Engineer: The target is a response regulator receiver domain-containing protein from Algoriphagus: MSESKKILVGEDSSIIINLTKNVLAFENYQMKAARNGKQVLEFLEKEPFDLILMDISMPVMDGVECTRLIRSHSNPAVSKLPIIAISGNIHNYTPEEFRRLGFDDFIQKPLDYDKVLATVKKILS

The starting binder is a nanobody, numbered sequentially along its chain: QVQLVESGGGSVQAGGSLRLSCAASGVVSSIDYMGWFRQAPGKQREFVAAIKISDGKTYYADSVKGRFTITRDNAKNTMYLQMDSLKPEDTAVYYCNALVALRPDEEDDYWGQGTQVTVSS

Co-folded model of the target and the binder:
């Protein structure tokens, strides 16, 4: 049985969720989608993940607040997870600001899925 | 502010072909992706195919790859789904979907009303 990585994706768009799943499956990555930041936190309590793709703009709880709570989690298997930010307003943040917010990398919307896959592979390798 | 109207559904024998159309109107310049989902009776809505508007790159579910082709006529703001080698398991209501980015950090899904595709043995 192959060792596959599991990606948690915080995103509320059905198209984006399915396109991301399609691209990640090329590398046999498993994926679970959370449609808001609260659901991201709920899934992290129930099962392990290897990386989070976090849309900044989500309903209920946005990706910035969600990331802050993840980084303050008592379990290092959660608090140290790689988190890649996805934002349409990358100009509102410098790379240093993303780092201070707890993100390990970022991807500009609209998504280039070849870049999404390359970024995920880099972090998981 | 985006309206999607599907057409081209109908009944066909297994092995046959159908072509679905989805015409978009409204604020069409803000559409990032268009795609097709389908829902068979008693099942969850599932992804079929999508096309990125800016560069025309296409994506397909494994179950339809090689049999279905998604295209778009940008001048007409119309997306097409050519469905070949149809099987009874392709029977479903097919929904057009568009991902619309009215603001850089805010994207919304828009859905058509659906068109029935029935594939008989």
């Amino acid at each position: 049985m192959s060792e596959s990585k599991k990606i948690l994706v915080g995103e509320d768009s059905s198209i984006i969720i399915n396109l991301t799943k399609n691209v990640l499956a090329f590398e046999n990555y498993q994926m679970k989608a959370a449609r808001n930041g609260k659901q991201v936190l709920e899934f992290l309590e129930k099962e392990p993940f290897d990386l989070i793709l976090m849309d900044i703009s989500m309903p209920v709880m946005d990706g910035v607040e969600c990331t802050r709570l993840i980084r303050s989690h008592s379990n290092p298997a959660v608090s140290k997870l790689p988190i890649i930010a996805i934002s349409g307003n990358i100009h509102n943040y410098t790379p240093e600001e993303f780092r201070r917010l707890g993100f390990d990398d970022f991807i500009q919307k609209p998504l280039d899925y070849d870049k999404v896959l390359a970024t995920v592979k880099k972090i998981l390798s | 502010q985006v309206q999607l109207v599907e057409s081209g559904g109908g009944s066909v024998q297994a092995g046959g072909s159908l072509r679905l159309s989805c015409a978009a109107s409204g604020v069409v310049s803000s559409i990032d992706y268009m795609g097709w989902f389908r829902q068979a009776p008693g099942k969850q809505r599932e992804f079929v195919a999508a096309i990125k508007i800016s560069d025309g790159k296409t994506y397909y579910a494994d179950s339809v790859k090689g049999r279905f082709t998604i295209t778009r006529d940008n001048a007409k703001n119309t997306m097409y789904l050519q469905m070949d080698s149809l099987k009874p398991e392709d029977t479903a209501v097919y929904y057009c979907n568009a991902l619309v980015a009215l603001r850089p950090d805010e994207e919304d899904d828009y859905w058509g009303q659906g068109t029935q595709v029935t594939v008989s043995s």

Where do they meet?

Analyst: The nanobody covers a target helix bearing Ile15, Ile16 and Leu19, while its CDR3 reaches the loops around Ser57, Asn89 and Lys109. All structures here, and all verdicts on binding, are computed rather than measured.

Engineer: Take the binder mutations Tyr33→Val in CDR1, Ala50→Leu in CDR2 and Pro104→Ile in CDR3. What do the old residues touch?

Analyst: Tyr33 packs against the target's Ile15, Leu19 and Tyr113 and hydrogen-bonds to its Leu111 backbone. Ala50 grazes Leu19, and Pro104 rests on Asn89. The mutant scores below the starting design, with no reliable pose. Losing the aromatic ring may hurt, but the three effects are inseparable.

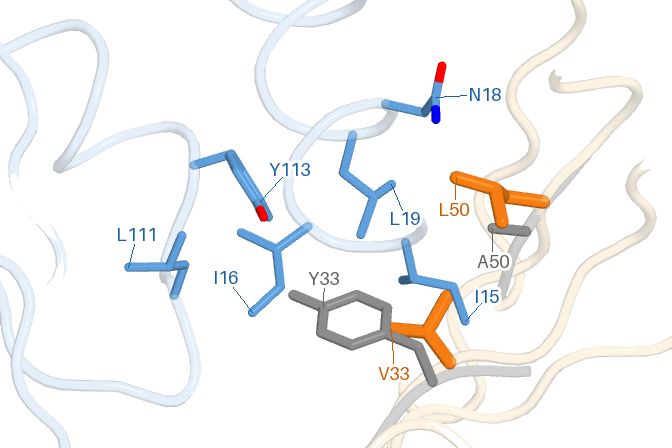
Tyr33→Val and Ala50→Leu near target Ile15, Leu19 and Tyr113, with old side chains gray, new ones orange and target residues blue. Throughout, dashed lines are the polar contacts of just the one model drawn; a bond that most other predictions lack is treated as absent in the text.

Engineer: What about Tyr59→Phe in CDR2, with Leu99→Tyr and Asp105→Gly in CDR3?

Analyst: On the target, Tyr59 touches Leu19, Leu99 touches Ile16, and Asp105 hydrogen-bonds to Ser57, Ser87, Gly88 and Asn89. The ranking is about level, so the starting design remains the running best. Phe59 keeps its contact, Gly105 only brushes Ser57, and Tyr99 covers Ser13, Ile15 and Ile16 and hydrogen-bonds to Lys109. Gains at 99 may offset losses at 105.

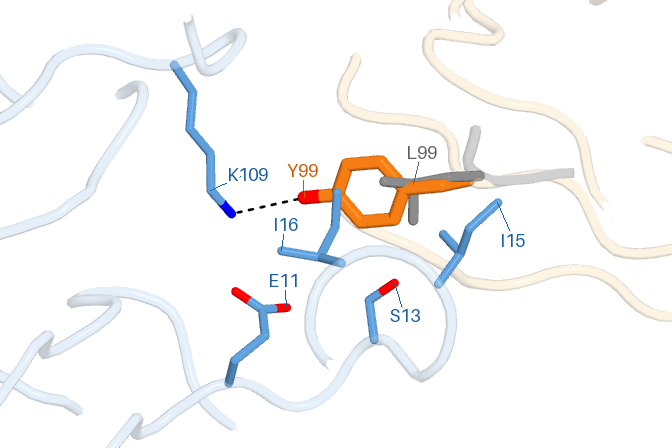
Leu99→Tyr among target Ser13, Ile15, Ile16 and Lys109.

Engineer: And Tyr33→Gly with the CDR3 mutations Asn97→Ser and Asp109→Gly?

Analyst: Like Tyr33, Asn97 packs on the target's Ile15, while Asp109 hydrogen-bonds to Ser13 and the Ser14 backbone. This mutant is predicted to bind more weakly and has no trustworthy placement. All three side chains shrink, probably removing both packing and polar contacts.

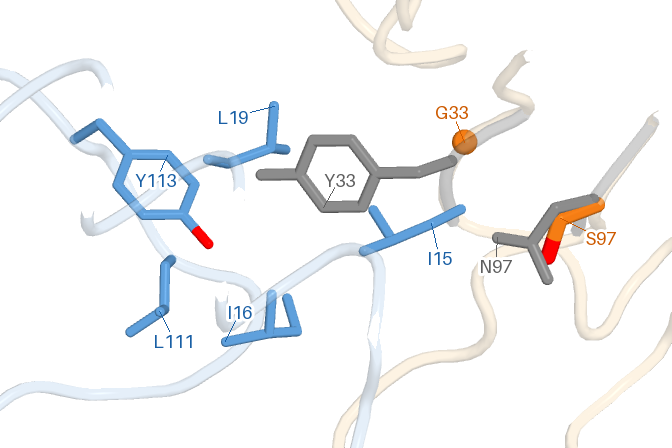
Tyr33→Gly and Asn97→Ser overlaid on the earlier pose, near target Ile15 and Leu19.

Engineer: How does Asp105→Ser do alone?

Analyst: It replaces the aspartate bonded to the target's Ser57 and Ser87 to Asn89. The calculation disfavors it and finds no convincing pose. Serine may be too short for those bonds, though glycine was tolerated alongside other mutations, so aspartate is not always required.

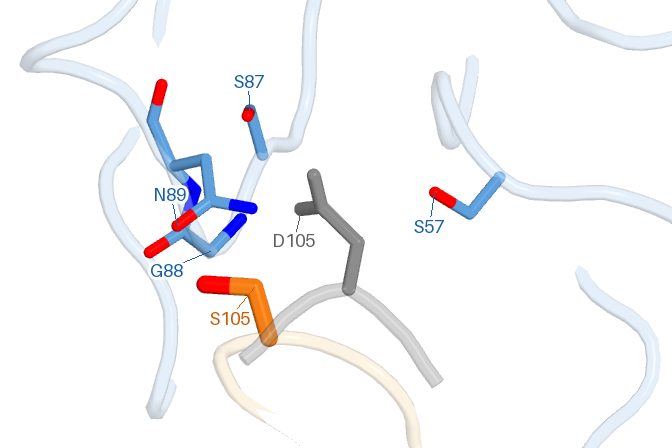
Asp105→Ser overlaid on the earlier pose, beside target Ser57, Ser87, Gly88 and Asn89.

Engineer: Suppose we combine Tyr59→Phe, Asn97→Lys and Leu99→Val.

Analyst: The old residues touch the target's Leu19, Ile15 and Ile16, respectively. The mutant ranks far worse, and its position is uncertain. Since Phe59 was tolerated earlier, suspicion falls on a charged lysine beside Ile15 or the shorter valine.

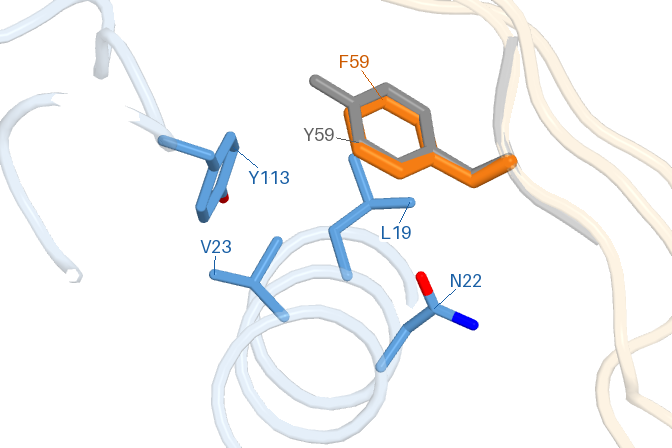
Tyr59→Phe overlaid on the earlier pose, near target Leu19 and Tyr113.

Engineer: What happens with Tyr33→Arg, Lys52→Phe in CDR2, and Asp109→Gln?

Analyst: Tyr33 and Lys52 both hydrogen-bond to the target's Leu111 backbone, and Asp109 holds Ser13 and Ser14. The result is a poorer predicted binder without a dependable pose. Arginine plausibly suits the hydrophobic patch less than tyrosine does, although the other mutations may contribute.

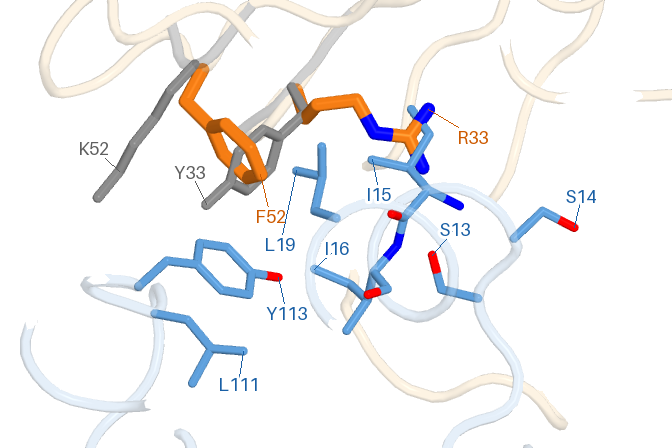
Tyr33→Arg and Lys52→Phe overlaid on the earlier pose, near target Ile15, Leu19 and Leu111.

Engineer: And Asp32→Leu by itself, in CDR1?

Analyst: Asp32 only skims the target's Pro110. Predicted binding is essentially unchanged, and the mutation is not kept. Leucine does pack against the proline, but that contact seems to add little.

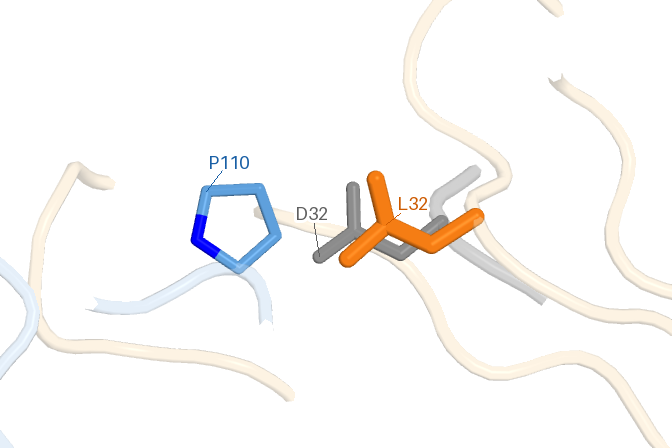
Asp32→Leu beside target Pro110.

Engineer: What if Asp32→Leu comes with Glu106→Tyr and Asp109→Glu in CDR3?

Analyst: Asp32 skims the target's Pro110, Glu106 has no lasting contact, and Asp109 bonds to Ser13 and Ser14. This mutant scores above the starting design and becomes the running best, with all three mutations. Glu109 hydrogen-bonds to both the side chain and backbone of Ser14, while Leu32 and Tyr106 make no steady contact. A few interactions fade, including Tyr33's bond to Leu111. Glutamate's longer reach may suit the start of the helix, but it is not tested alone.

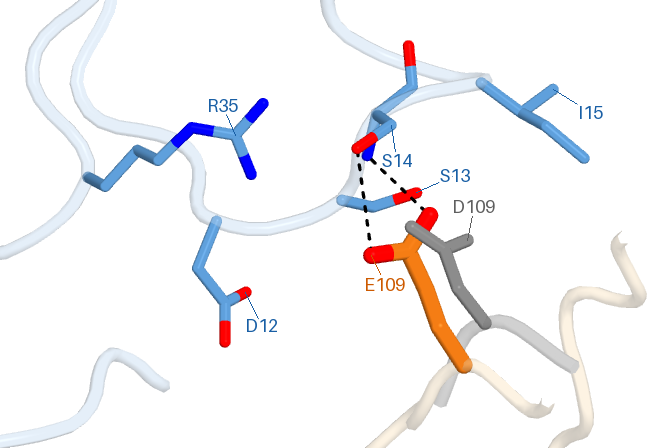
Asp109→Glu near target Ser13, Ser14 and Arg35.

Engineer: From there, how do Asp105→Tyr, Glu107→Val and Glu109→Asn fare?

Analyst: In CDR3, Asp105 contacts the target's Ser57, Gly88 and Asn89, Glu107 forms a salt bridge with its Lys109, and Glu109 holds its Ser14. The mutant falls far below the running best, with no credible pose. Removing three carboxylates together probably strips the loop of its polar anchors.

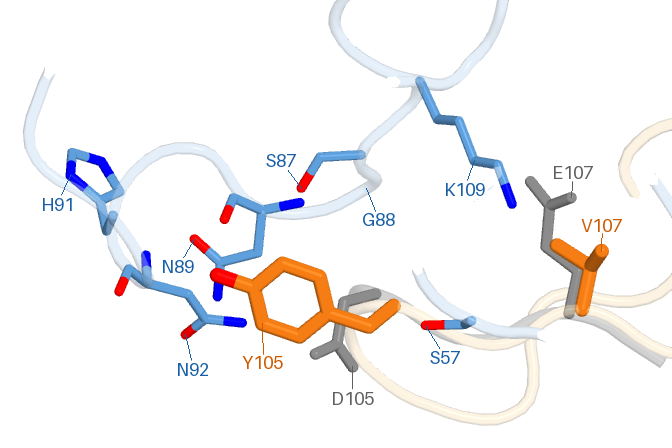
Asp105→Tyr and Glu107→Val overlaid on the earlier pose, near target Ser57, Asn89 and Lys109.

Engineer: Consider Lys52→Val, Ala101→Gln in CDR3, and Glu107→Asp.

Analyst: Lys52 now barely reaches the target's Leu111, Ala101 has no regular partner, and Glu107 pairs with the target's Lys109. The calculation favors this mutant, and all three mutations join the running best. Val52 packs on Pro110, and Gln101 hydrogen-bonds to the Gly88 backbone. Asp107 keeps the salt bridge and bonds to Ser57 through its backbone, despite the target's like-charged Asp55 nearby. Tyr33 regains its Leu111 bond and meets Pro110. Added packing and hydrogen bonding could both contribute.

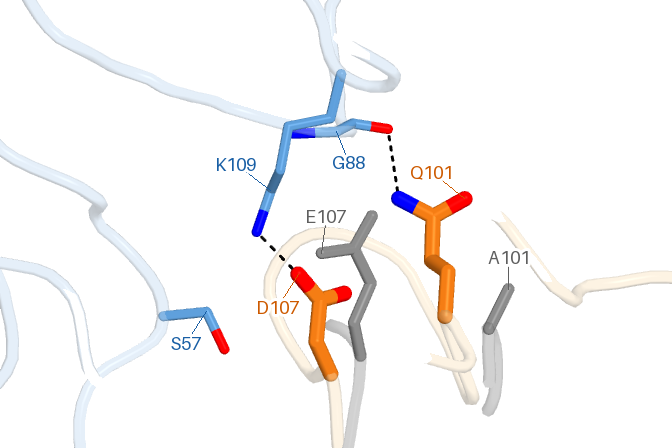
Glu107→Asp and Ala101→Gln with target Ser57, Gly88 and Lys109.

Engineer: What about Lys57→Thr in the binder's CDR2?

Analyst: Lys57 makes a salt bridge with the target's Asp114. The mutant is predicted to bind more tightly, so Thr57 is carried forward. Threonine has no steady contact, but the binder's Glu109 gains a salt bridge with the target's Arg35 while losing its packing on Ser13 and Ser14. Exposed salt bridges are often worth little, and giving this one up may let the binder settle differently.

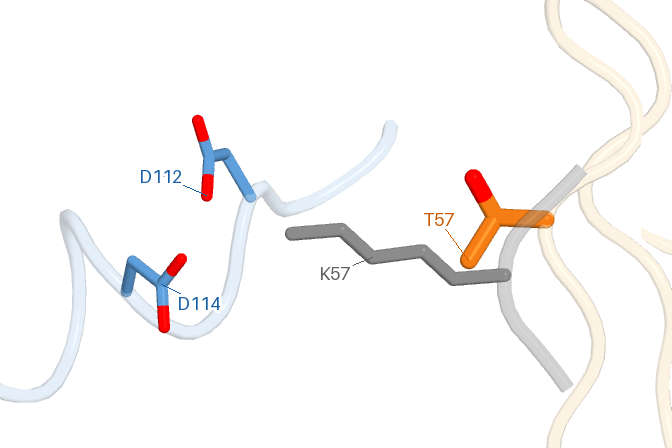
Lys57→Thr near target Asp112 and Asp114.

Engineer: And Ser29→Gly in CDR1?

Analyst: Ser29 makes no sustained contact with the target. The mutant ranks better and takes over as the running best. Gly29 has no steady contact either, though the binder's Ala50 now packs on the target's Ile15. Glycine may ease the loop's conformation; the contacts don't clearly explain the gain.

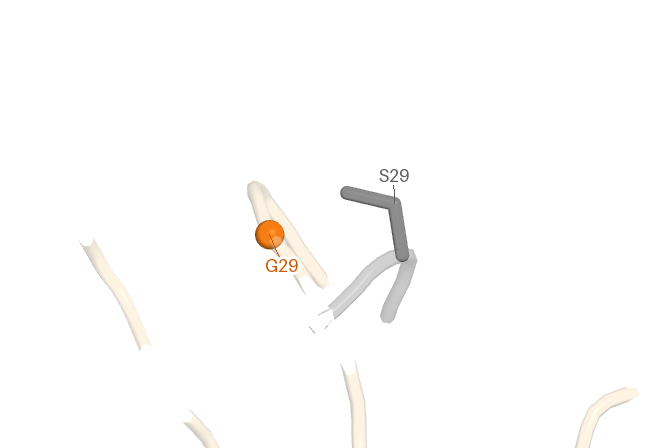
Ser29→Gly, with the old binder laid onto the new pose and no target residue close enough to draw.

Engineer: How about Tyr33→Leu, Leu99→Phe and Asp107→Ser?

Analyst: On the target, Tyr33 now spans Ile15, Ile16, Leu19 and Pro110 and bonds to Leu111. Leu99 touches Ser13 and Ile16, and Asp107 engages Ser57 and Lys109. This is a poorer predicted binder than the running best. Phe99 preserves its packing, but Leu33 reaches only the isoleucines and Ser107 loses the salt bridge. The binder's Val52 and Gln101 also lose their contacts. Positions 33 and 107 are the likelier causes.

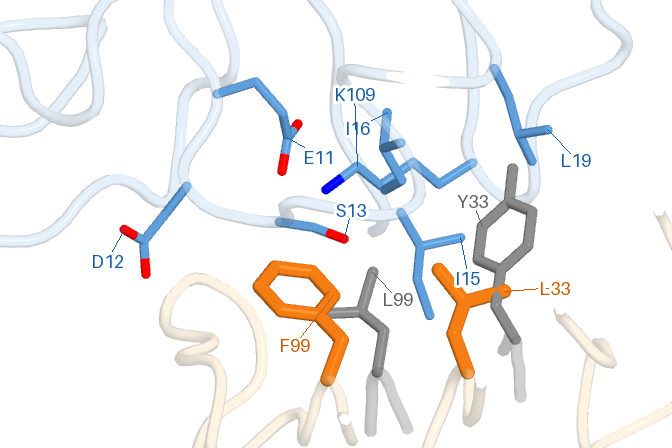
Tyr33→Leu and Leu99→Phe near target Ser13, Ile15, Ile16 and Leu19.

Engineer: What of Ile53→Val in CDR2, with Arg103→Gly and Asp107→Glu in CDR3?

Analyst: Ile53 and Arg103 have no stable target contacts, while Asp107 engages the target's Ser57 and Lys109. The mutant scores far below the running best. Yet Glu107 keeps the same interactions, and Val53 and Gly103 add none, so the contacts leave the drop unexplained. Altered loop shape is one possibility.

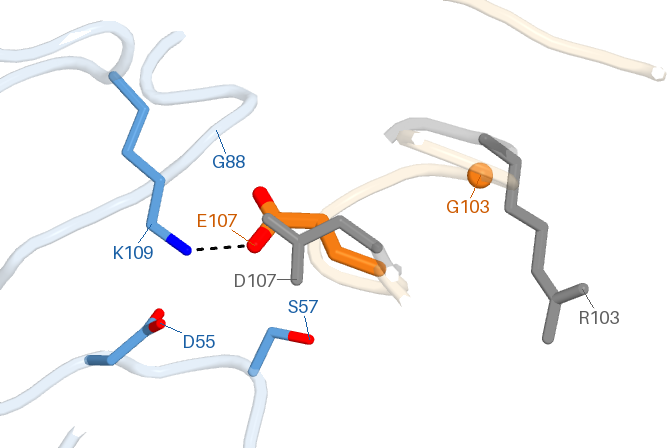
Asp107→Glu and Arg103→Gly near target Asp55, Ser57, Gly88 and Lys109.

Engineer: And Leu32→Thr, Asn97→Glu and Leu99→Met?

Analyst: Leu32 packs on the target's Pro110, Asn97 on Ile15, and Leu99 on Ser13 and Ile16. The calculation strongly disfavors the mutant and cannot place it reliably. As with lysine earlier, a charge at 97 may sit badly against Ile15, though neither is tested alone.

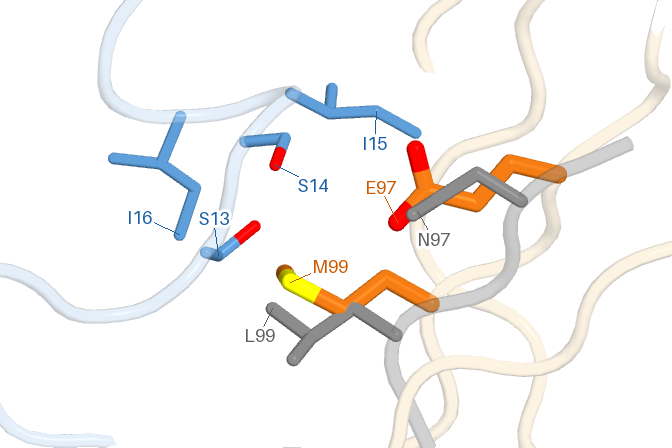
Leu99→Met and Asn97→Glu overlaid on the earlier pose, near target Ser13, Ile15 and Ile16.

Engineer: Which design comes out best overall?

Analyst: The one carrying Ser29→Gly, Asp32→Leu, Lys52→Val, Lys57→Thr, Ala101→Gln, Glu106→Tyr, Glu107→Asp and Asp109→Glu. It ranks far better than the start and has a confidently predicted interface. Its sequence is: QVQLVESGGGSVQAGGSLRLSCAASGVVGSILYMGWFRQAPGKQREFVAAIVISDGTTYYADSVKGRFTITRDNAKNTMYLQMDSLKPEDTAVYYCNALVQLRPDYDDEYWGQGTQVTVSS

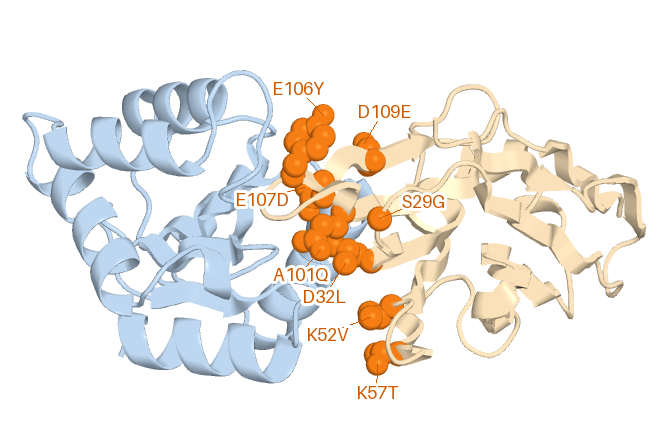
The final complex, with the target pale blue, the binder pale orange and side chains that differ from the start as orange spheres.

Engineer: So what does this target want from a binder?

Analyst: The predictions favor hydrophobic cover for the target's Ile15, Ile16, Leu19 and Pro110. Binder Tyr33 is central, offering a broad ring and a hydrogen bond to Leu111. Around it sit Leu32, Val52, an aromatic residue at 59, neutral Asn97 and a sizeable side chain at 99, while framework Phe37, Phe47 and Trp111 lie along the target helix.

At the polar edge, they favor binder Asp107 facing the target's Lys109, binder Glu109 reaching its Ser14 and Arg35, and Gln101 bonding to its Gly88 backbone. Binder Gly29 and Thr57 each help without steady target contact.

The combinations to avoid are those that replace Tyr33, put a charge at 97 or remove the acids at 107 and 109, though that evidence comes from grouped mutations. Serine at 105 is disfavored on its own in the starting design, and even residues without target contacts, such as Ile53 and Arg103, may not be free to change.